# Fitting a minibinder to a Pedobacter Zn-ribbon protein

A tyrosine lies on a strand of the target, offering a binder both an aromatic ring to rest against and a hydroxyl for hydrogen bonds. It belongs to a DUF2116 family Zn-ribbon domain-containing protein from Pedobacter.

Target sequence: MINSITDIPKECRNCGEKNIFGRSDKKFCNDACRIDHNNKLKMEKRGDYPEFVKHITKILTSNYQVLRKLNRNAKTIVSEQQLTDLGFNFHYITSYLTIQKGDVYHFCFDQGYLKIKDNQVLLVAQPEQIKT

Starting binder, 94 residues: SEEDEGLSPEERERRRRIRQLRRELFDAETNDVIAEYYQRVNREEGEVLLAELGRDNEALRRQIRRIDRRLQRIRRRLQRRARELQRQLREVQQ

This is the structural model for those sequences.
Amino acid sequence: MINSITDIPKECRNCGEKNIFGRSDKKFCNDACRIDHNNKLKMEKRGDYPEFVKHITKILTSNYQVLRKLNRNAKTIVSEQQLTDLGFNFHYITSYLTIQKGDVYHFCFDQGYLKIKDNQVLLVAQPEQIKT
Amino acid sequence: SEEDEGLSPEERERRRRIRQLRRELFDAETNDVIAEYYQRVNREEGEVLLAELGRDNEALRRQIRRIDRRLQRIRRRLQRRARELQRQLREVQQ
């Protein structure tokens, strides 16, 4: 019969709530908090990112290289097919720039594009898109 | 904000000037490509219409030429603007 252990609530190591009752070794409110804490610790300890972060980063890097290969003169009109043939992935960008006319230029780092008529794409470069 | 913290008022103004010049240059260059695209569309659609309505349709030929000349003037203005912005950007960065 251990009463004194259950009388004082403890802080959850993950969320900070003072709602832990029971044995003195209980550290988390629930399994979700334990799992979240452990995932944060694994990321901090190893300096690694989840696999999807690594995968998306590789896609962004590949997209950048495709844009640079095709956009030799800061401003180039290419077909959408040329981009897809080189493996360009339109789903992932790092930033965008909306001009006053409403056109949205999408950027992988400082290399950007705007889709235009007849499956053509305007390739552009804007150094301001990588200022931190 | 973070980049501007600790800078003198003069240095903050210079940085704003550079950012403005870069933005204006981007705008001029992208507008020039857009104008070029419209020139191409006007010429290509004009040829289709002339083939459909008759190559001797002088009113249509005048309209196609008028639009082409206007777009060419816009493009020349944009190109001069881009050159001037590049000059100003070089000066501010010296």

The binder's first helix crosses this tyrosine, Y105, and nearby target strand residues including I77, L97 and L122. All structures and outcomes here are computed rather than measured, and may be mistaken. Each design makes one replacement in the template, the best binder so far.

## E2→P

Q: Binder E2 sits in a loop, without lasting target contact. What does proline do here?

A: The design ranks about level with the template and is set aside. Proline makes no lasting contact either.

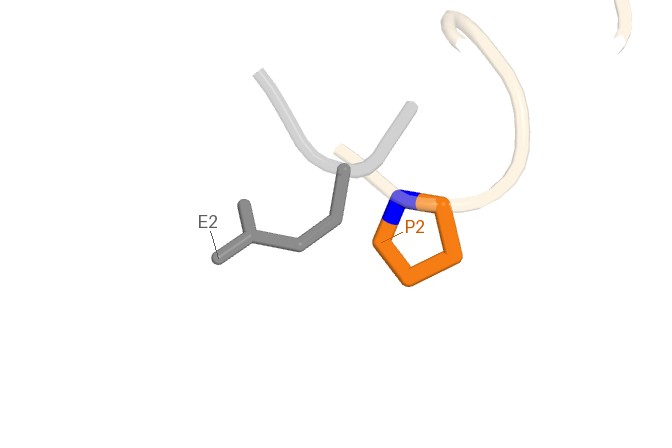
E2→P overlaid, old side chain gray and new orange, with no target residue (otherwise blue) near enough to draw. Here and below, any dashes link polar atoms that lie close in one sampled model; the text follows the consensus of the predictions, so the two can differ.

## Y37→A

Q: Y37, on the binder's first helix, rests against target I116 and K117. What follows from trimming it to alanine?

A: The ranking hardly moves, and the template keeps Y37. Alanine only grazes target I77 and I116, but binder Y38 now meets target K117, perhaps compensating.

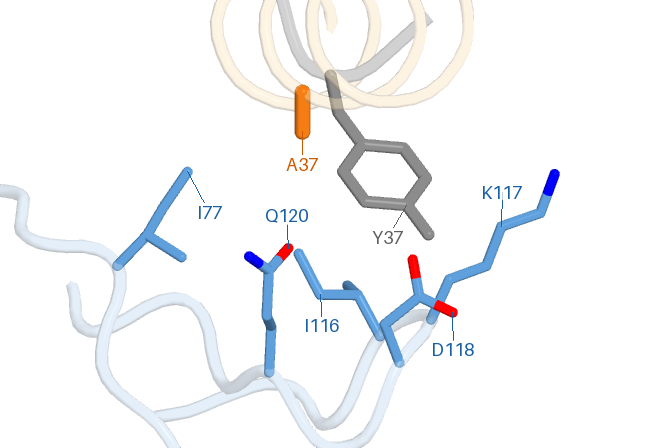
Y37→A with target I77, I116 and K117.

## A59→P

Q: A59, on the binder's second helix, has no persistent target partner. How does proline fare?

A: It scores about the same, so A59 stays. Proline also lacks a partner, and any strain on the helix does not show in the outcome.

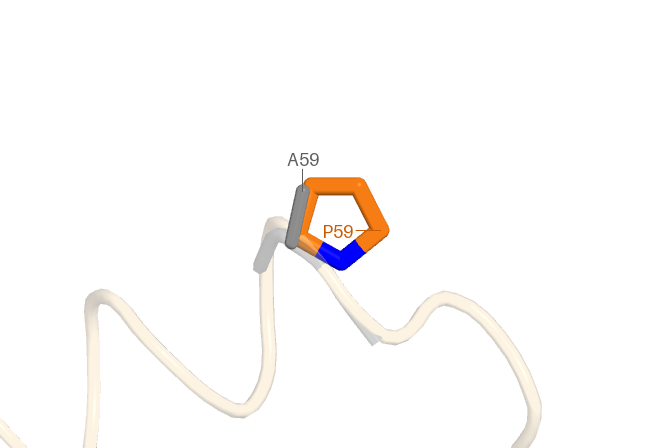
A59→P overlaid, with no target residue near enough to draw.

## V33→W

Q: Binder V33, on the first helix, touches target K75, I77 and L122. What happens with tryptophan?

A: The modelled interface improves greatly, and this becomes the template. W33 keeps those partners and adds target T76, suggesting that a broad ring covers this patch more fully.

The pose also shifts. Binder D27 hydrogen-bonds to target Y105 while nearing the like-charged D103, and binder T30 reaches target K75. Binder R22 loses its salt bridge to target E128, and binder Y37 leaves target K117.

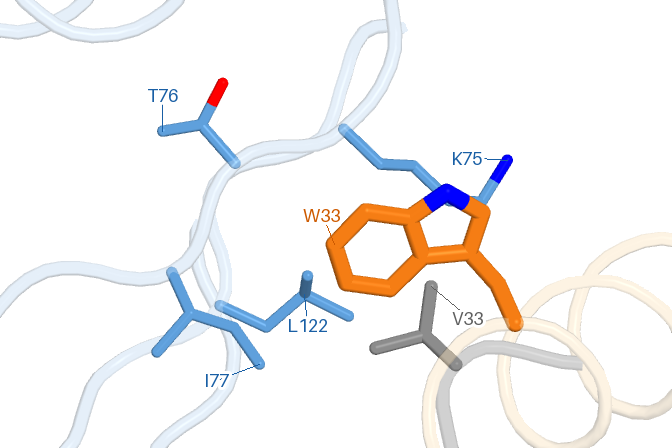
V33→W with target K75, T76, I77 and L122.

## I34→T

Q: The binder's neighboring I34 lies against target L122. How does threonine compare?

A: It scores far below the template and is dropped. No reliable pose emerges, but a smaller, polar side chain plausibly makes a poor partner for leucine.

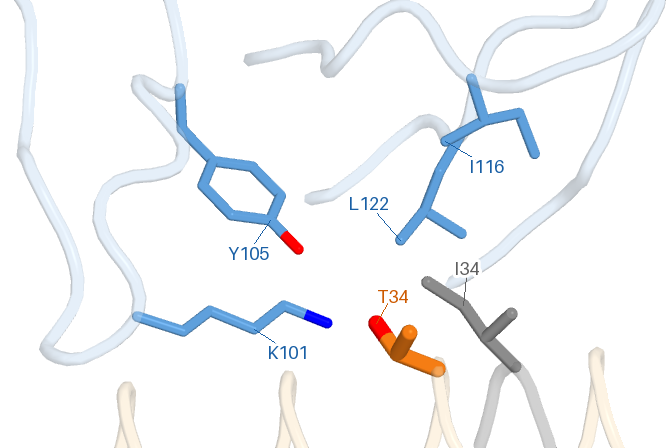
I34→T with target Y105, I116 and L122.

## D27→I

Q: Binder D27, on the first helix, touches target I99, hydrogen-bonds to Y105 and sits near D103. What does isoleucine change?

A: Predicted binding is essentially unchanged, so D27 remains. Isoleucine meets target L97 and I99, binder R22 regains its salt bridge, and binder S1 touches target T132. New contacts and relief from charge repulsion may offset the lost hydrogen bond.

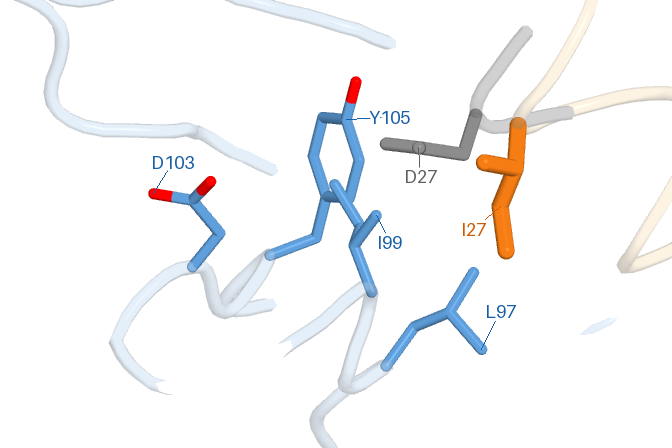
D27→I with target L97, I99, D103 and Y105.

## Y37→M

Q: Binder Y37 now leans on target I77 and hydrogen-bonds to Q120. What is the effect of methionine?

A: The replacement is predicted to weaken binding sharply and is discarded. The pose is uncertain, though losing both ring and hydroxyl is a possible cause.

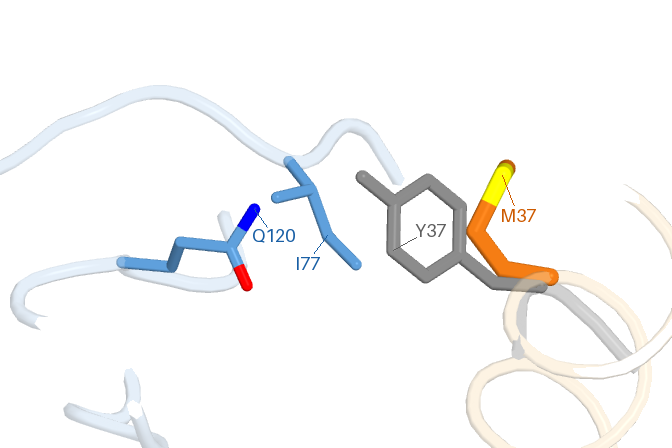
Y37→M laid onto the template's pose, with target I77 and Q120.

## T30→Q

Q: Binder T30, on the first helix, nestles against target K75 and Y105. How does the longer glutamine do?

A: It ranks much lower, and T30 stays. The binder cannot be placed with confidence; glutamine may be too long for this space.

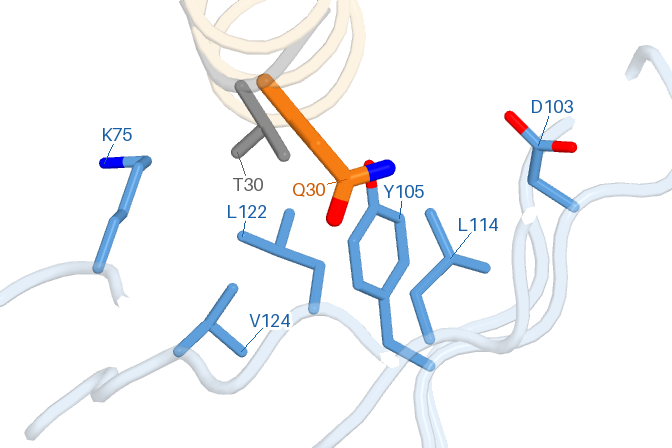
T30→Q laid onto the template's pose, with target K75, Y105 and L122.

## Y37→N

Q: What if asparagine takes the place of binder Y37, beside target I77 and Q120?

A: The design underperforms heavily in silico and is not kept. N37 still touches I77 but lacks the Q120 hydrogen bond. Elsewhere, binder R22 pairs with target E128, and binder D27 touches target D103. Since alanine is tolerated in the starting design, tyrosine may matter mainly in the shifted pose.

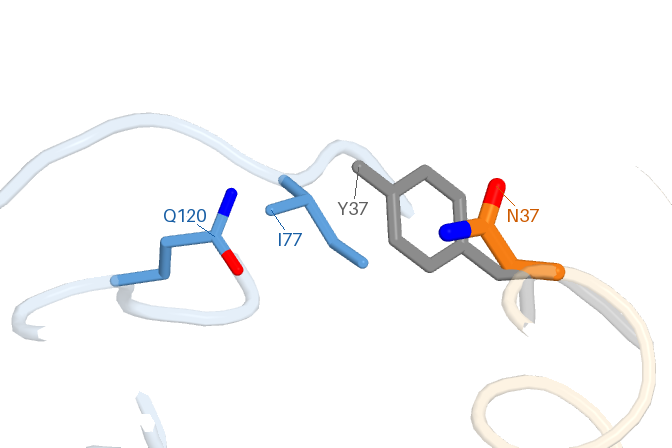
Y37→N with target I77 and Q120.

## T30→Y

Q: Binder T30 contacts target K75 and Y105. What comes of placing tyrosine there?

A: The modelled interface deteriorates severely, so the template stands. There is no dependable pose to inspect, but crowding could explain both this result and glutamine's.

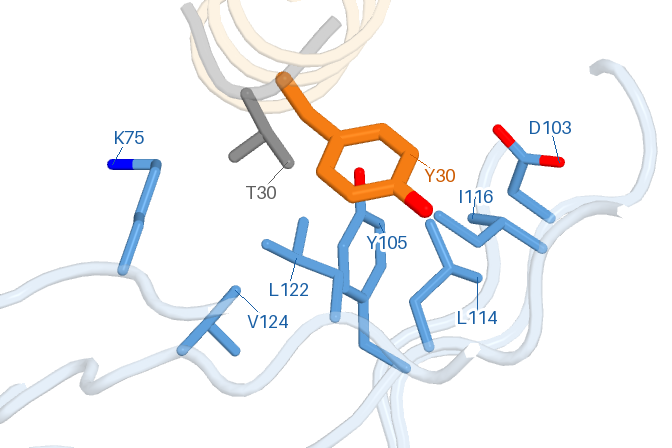
T30→Y laid onto the template's pose, with target K75, Y105 and L122.

## W33→L

Q: Binder W33 covers target K75, T76, I77 and L122. Where does leucine rank?

A: Far lower, and W33 is retained. The binder's placement becomes unclear. Taken with valine, leucine suggests that this patch wants a broad ring as well as nonpolar character.

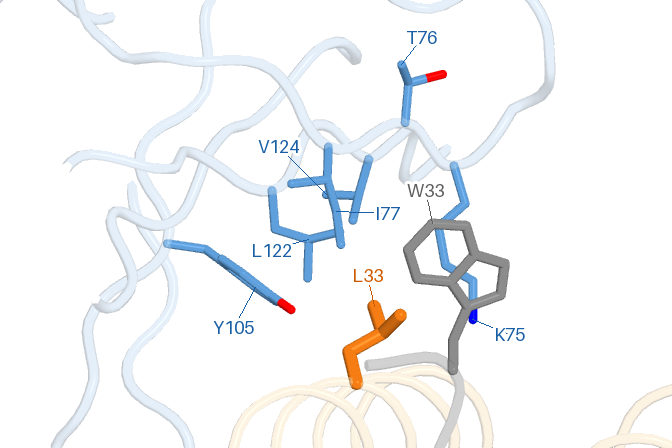
W33→L with target K75, T76, I77 and L122.

## F26→I

Q: Binder F26, on the first helix, sits among target L97, Y105, V124 and Q126. What does isoleucine do?

A: Binding is predicted to weaken greatly, so F26 stays. No trustworthy pose results. A compact, branched side chain probably cannot span these partners as the ring does.

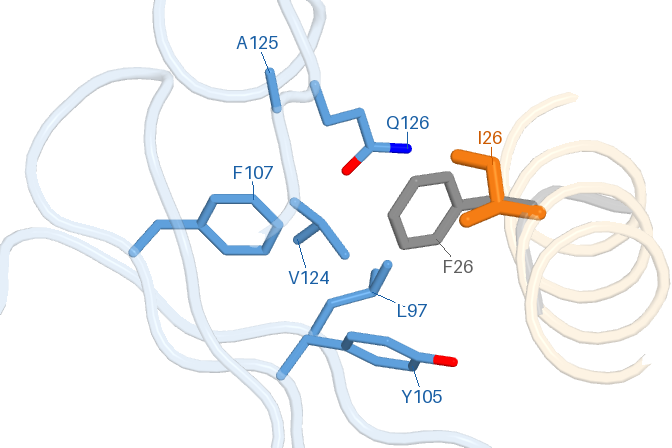
F26→I laid onto the template's pose, with target L97, Y105, V124 and Q126.

## T30→N

Q: How does asparagine fare in place of binder T30, against target K75 and Y105?

A: It scores above the template and is carried forward. N30 hydrogen-bonds to both residues and touches target L122. Binder D27 also gains contact with target D103, and binder I34 with target I116. The short amide seems to reach both polar groups without the length of glutamine or the bulk of tyrosine.

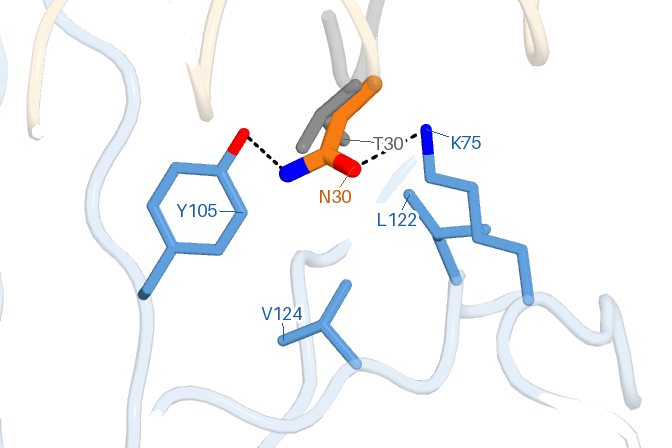
T30→N with target K75, Y105, L122 and V124.

## R23→N

Q: Binder R23, on the first helix, touches target L97 and forms a salt bridge with E128. What happens with asparagine?

A: The design outperforms the template in silico and takes its place. N23 keeps L97 and trades the salt bridge for a hydrogen bond to target Q126, while binder W33 renews contact with target T76. A short side chain may cost less to hold still than flexible arginine.

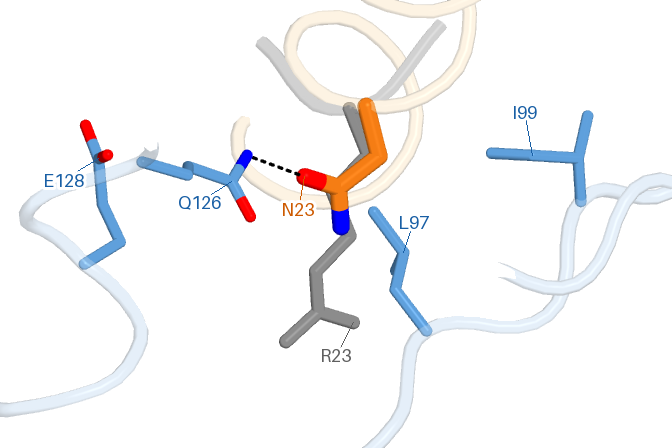
R23→N with target L97, Q126 and E128.

## Y38→Q

Q: Binder Y38, on the first helix, lies along target K117. How does glutamine compare?

A: The two rank about equally, and Y38 remains. Glutamine only brushes K117, suggesting that this contact contributes little.

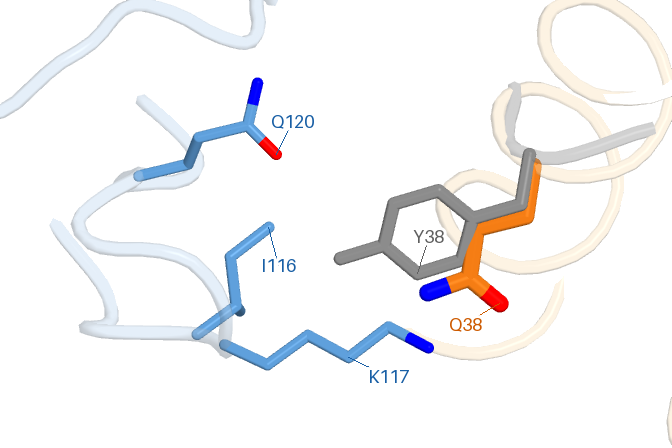
Y38→Q with target I116, K117 and Q120.

## N31→D

Q: Binder N31, on the first helix, hydrogen-bonds to target D103. What does aspartate's charge do?

A: Predicted binding holds steady, so N31 stays. D31 forms a salt bridge with target K101 but sits near the negative D103, and these effects may cancel. Binder E24 gains contact with target Q100, while binder D27 stops resting against D103.

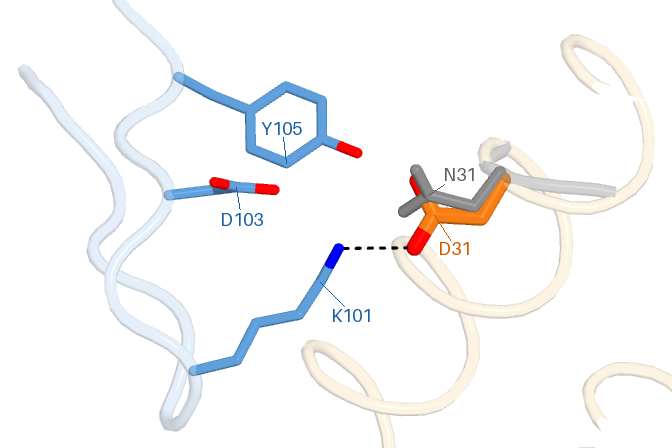
N31→D with target K101, D103 and Y105.

## W33→F

Q: Binder W33 spans target K75, T76, I77 and L122. What results from phenylalanine?

A: It scores alongside the template, which keeps W33. F33 holds the same partners, and binder Y37 settles against target Q120. A single aromatic ring appears sufficient here.

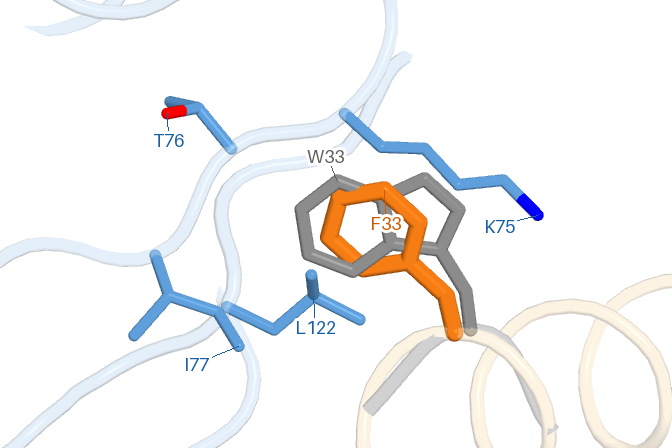
W33→F with target K75, T76, I77 and L122.

## D27→E

Q: Binder D27 touches target I99, D103 and Y105, hydrogen-bonding to the tyrosine. What follows from lengthening it to glutamate?

A: The design ranks lower and is set aside. E27 keeps I99 but loses Y105, and binder N31 loses its hydrogen bond to target D103. Glutamate is still near D103, so it probably bears the repulsion without the compensating bonds.

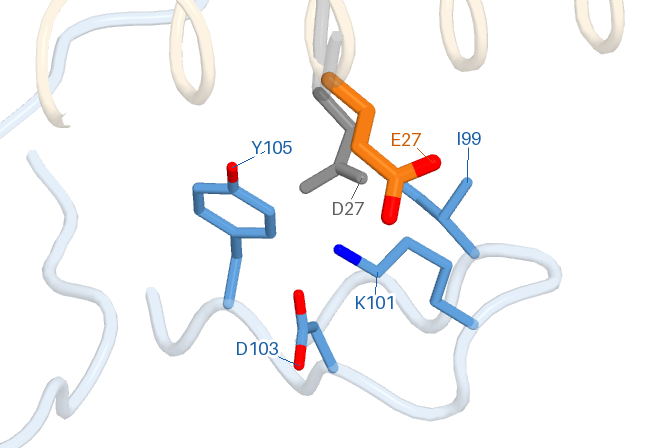
D27→E with target I99, D103 and Y105.

## V33→W, T30→N and R23→N together

The best design carries these three replacements. It ranks far higher than the start, and its interface is predicted with confidence.

Final sequence: SEEDEGLSPEERERRRRIRQLRNELFDAENNDWIAEYYQRVNREEGEVLLAELGRDNEALRRQIRRIDRRLQRIRRRLQRRARELQRQLREVQQ

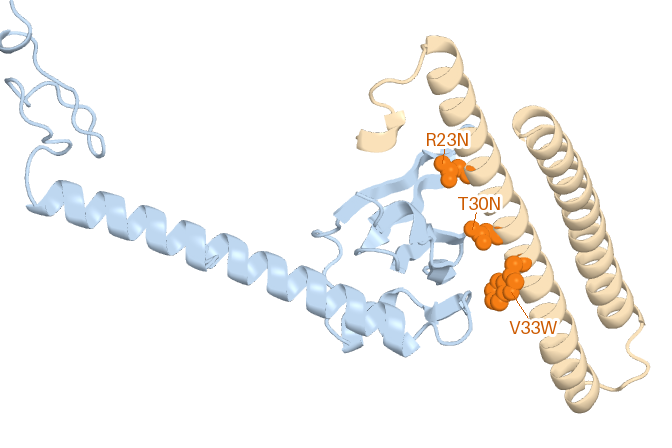
The final complex, target pale blue and binder pale orange, with the replaced side chains as orange spheres.

The predictions favor a helix laid across the target's strands, with aromatic side chains surrounding a small polar center. Binder F26 fits among target L97, Y105, V124 and Q126, while tryptophan or phenylalanine at binder position 33 covers target K75 through I77 and L122. In this pose, the binder also does best with nonpolar I34 against target L122 and with Y37 against target I77.

Short amides are favored at binder position 30, for target K75 and Y105, and at 23, for target Q126. Binder position 27 accepts aspartate or isoleucine, and positions 31 and 38 show some freedom.

In the binder, the predictions argue against aliphatic side chains in place of the rings at 26 and 33, glutamine or tyrosine at 30, threonine at 34, methionine or asparagine at 37, and a longer acid at 27 beside target D103.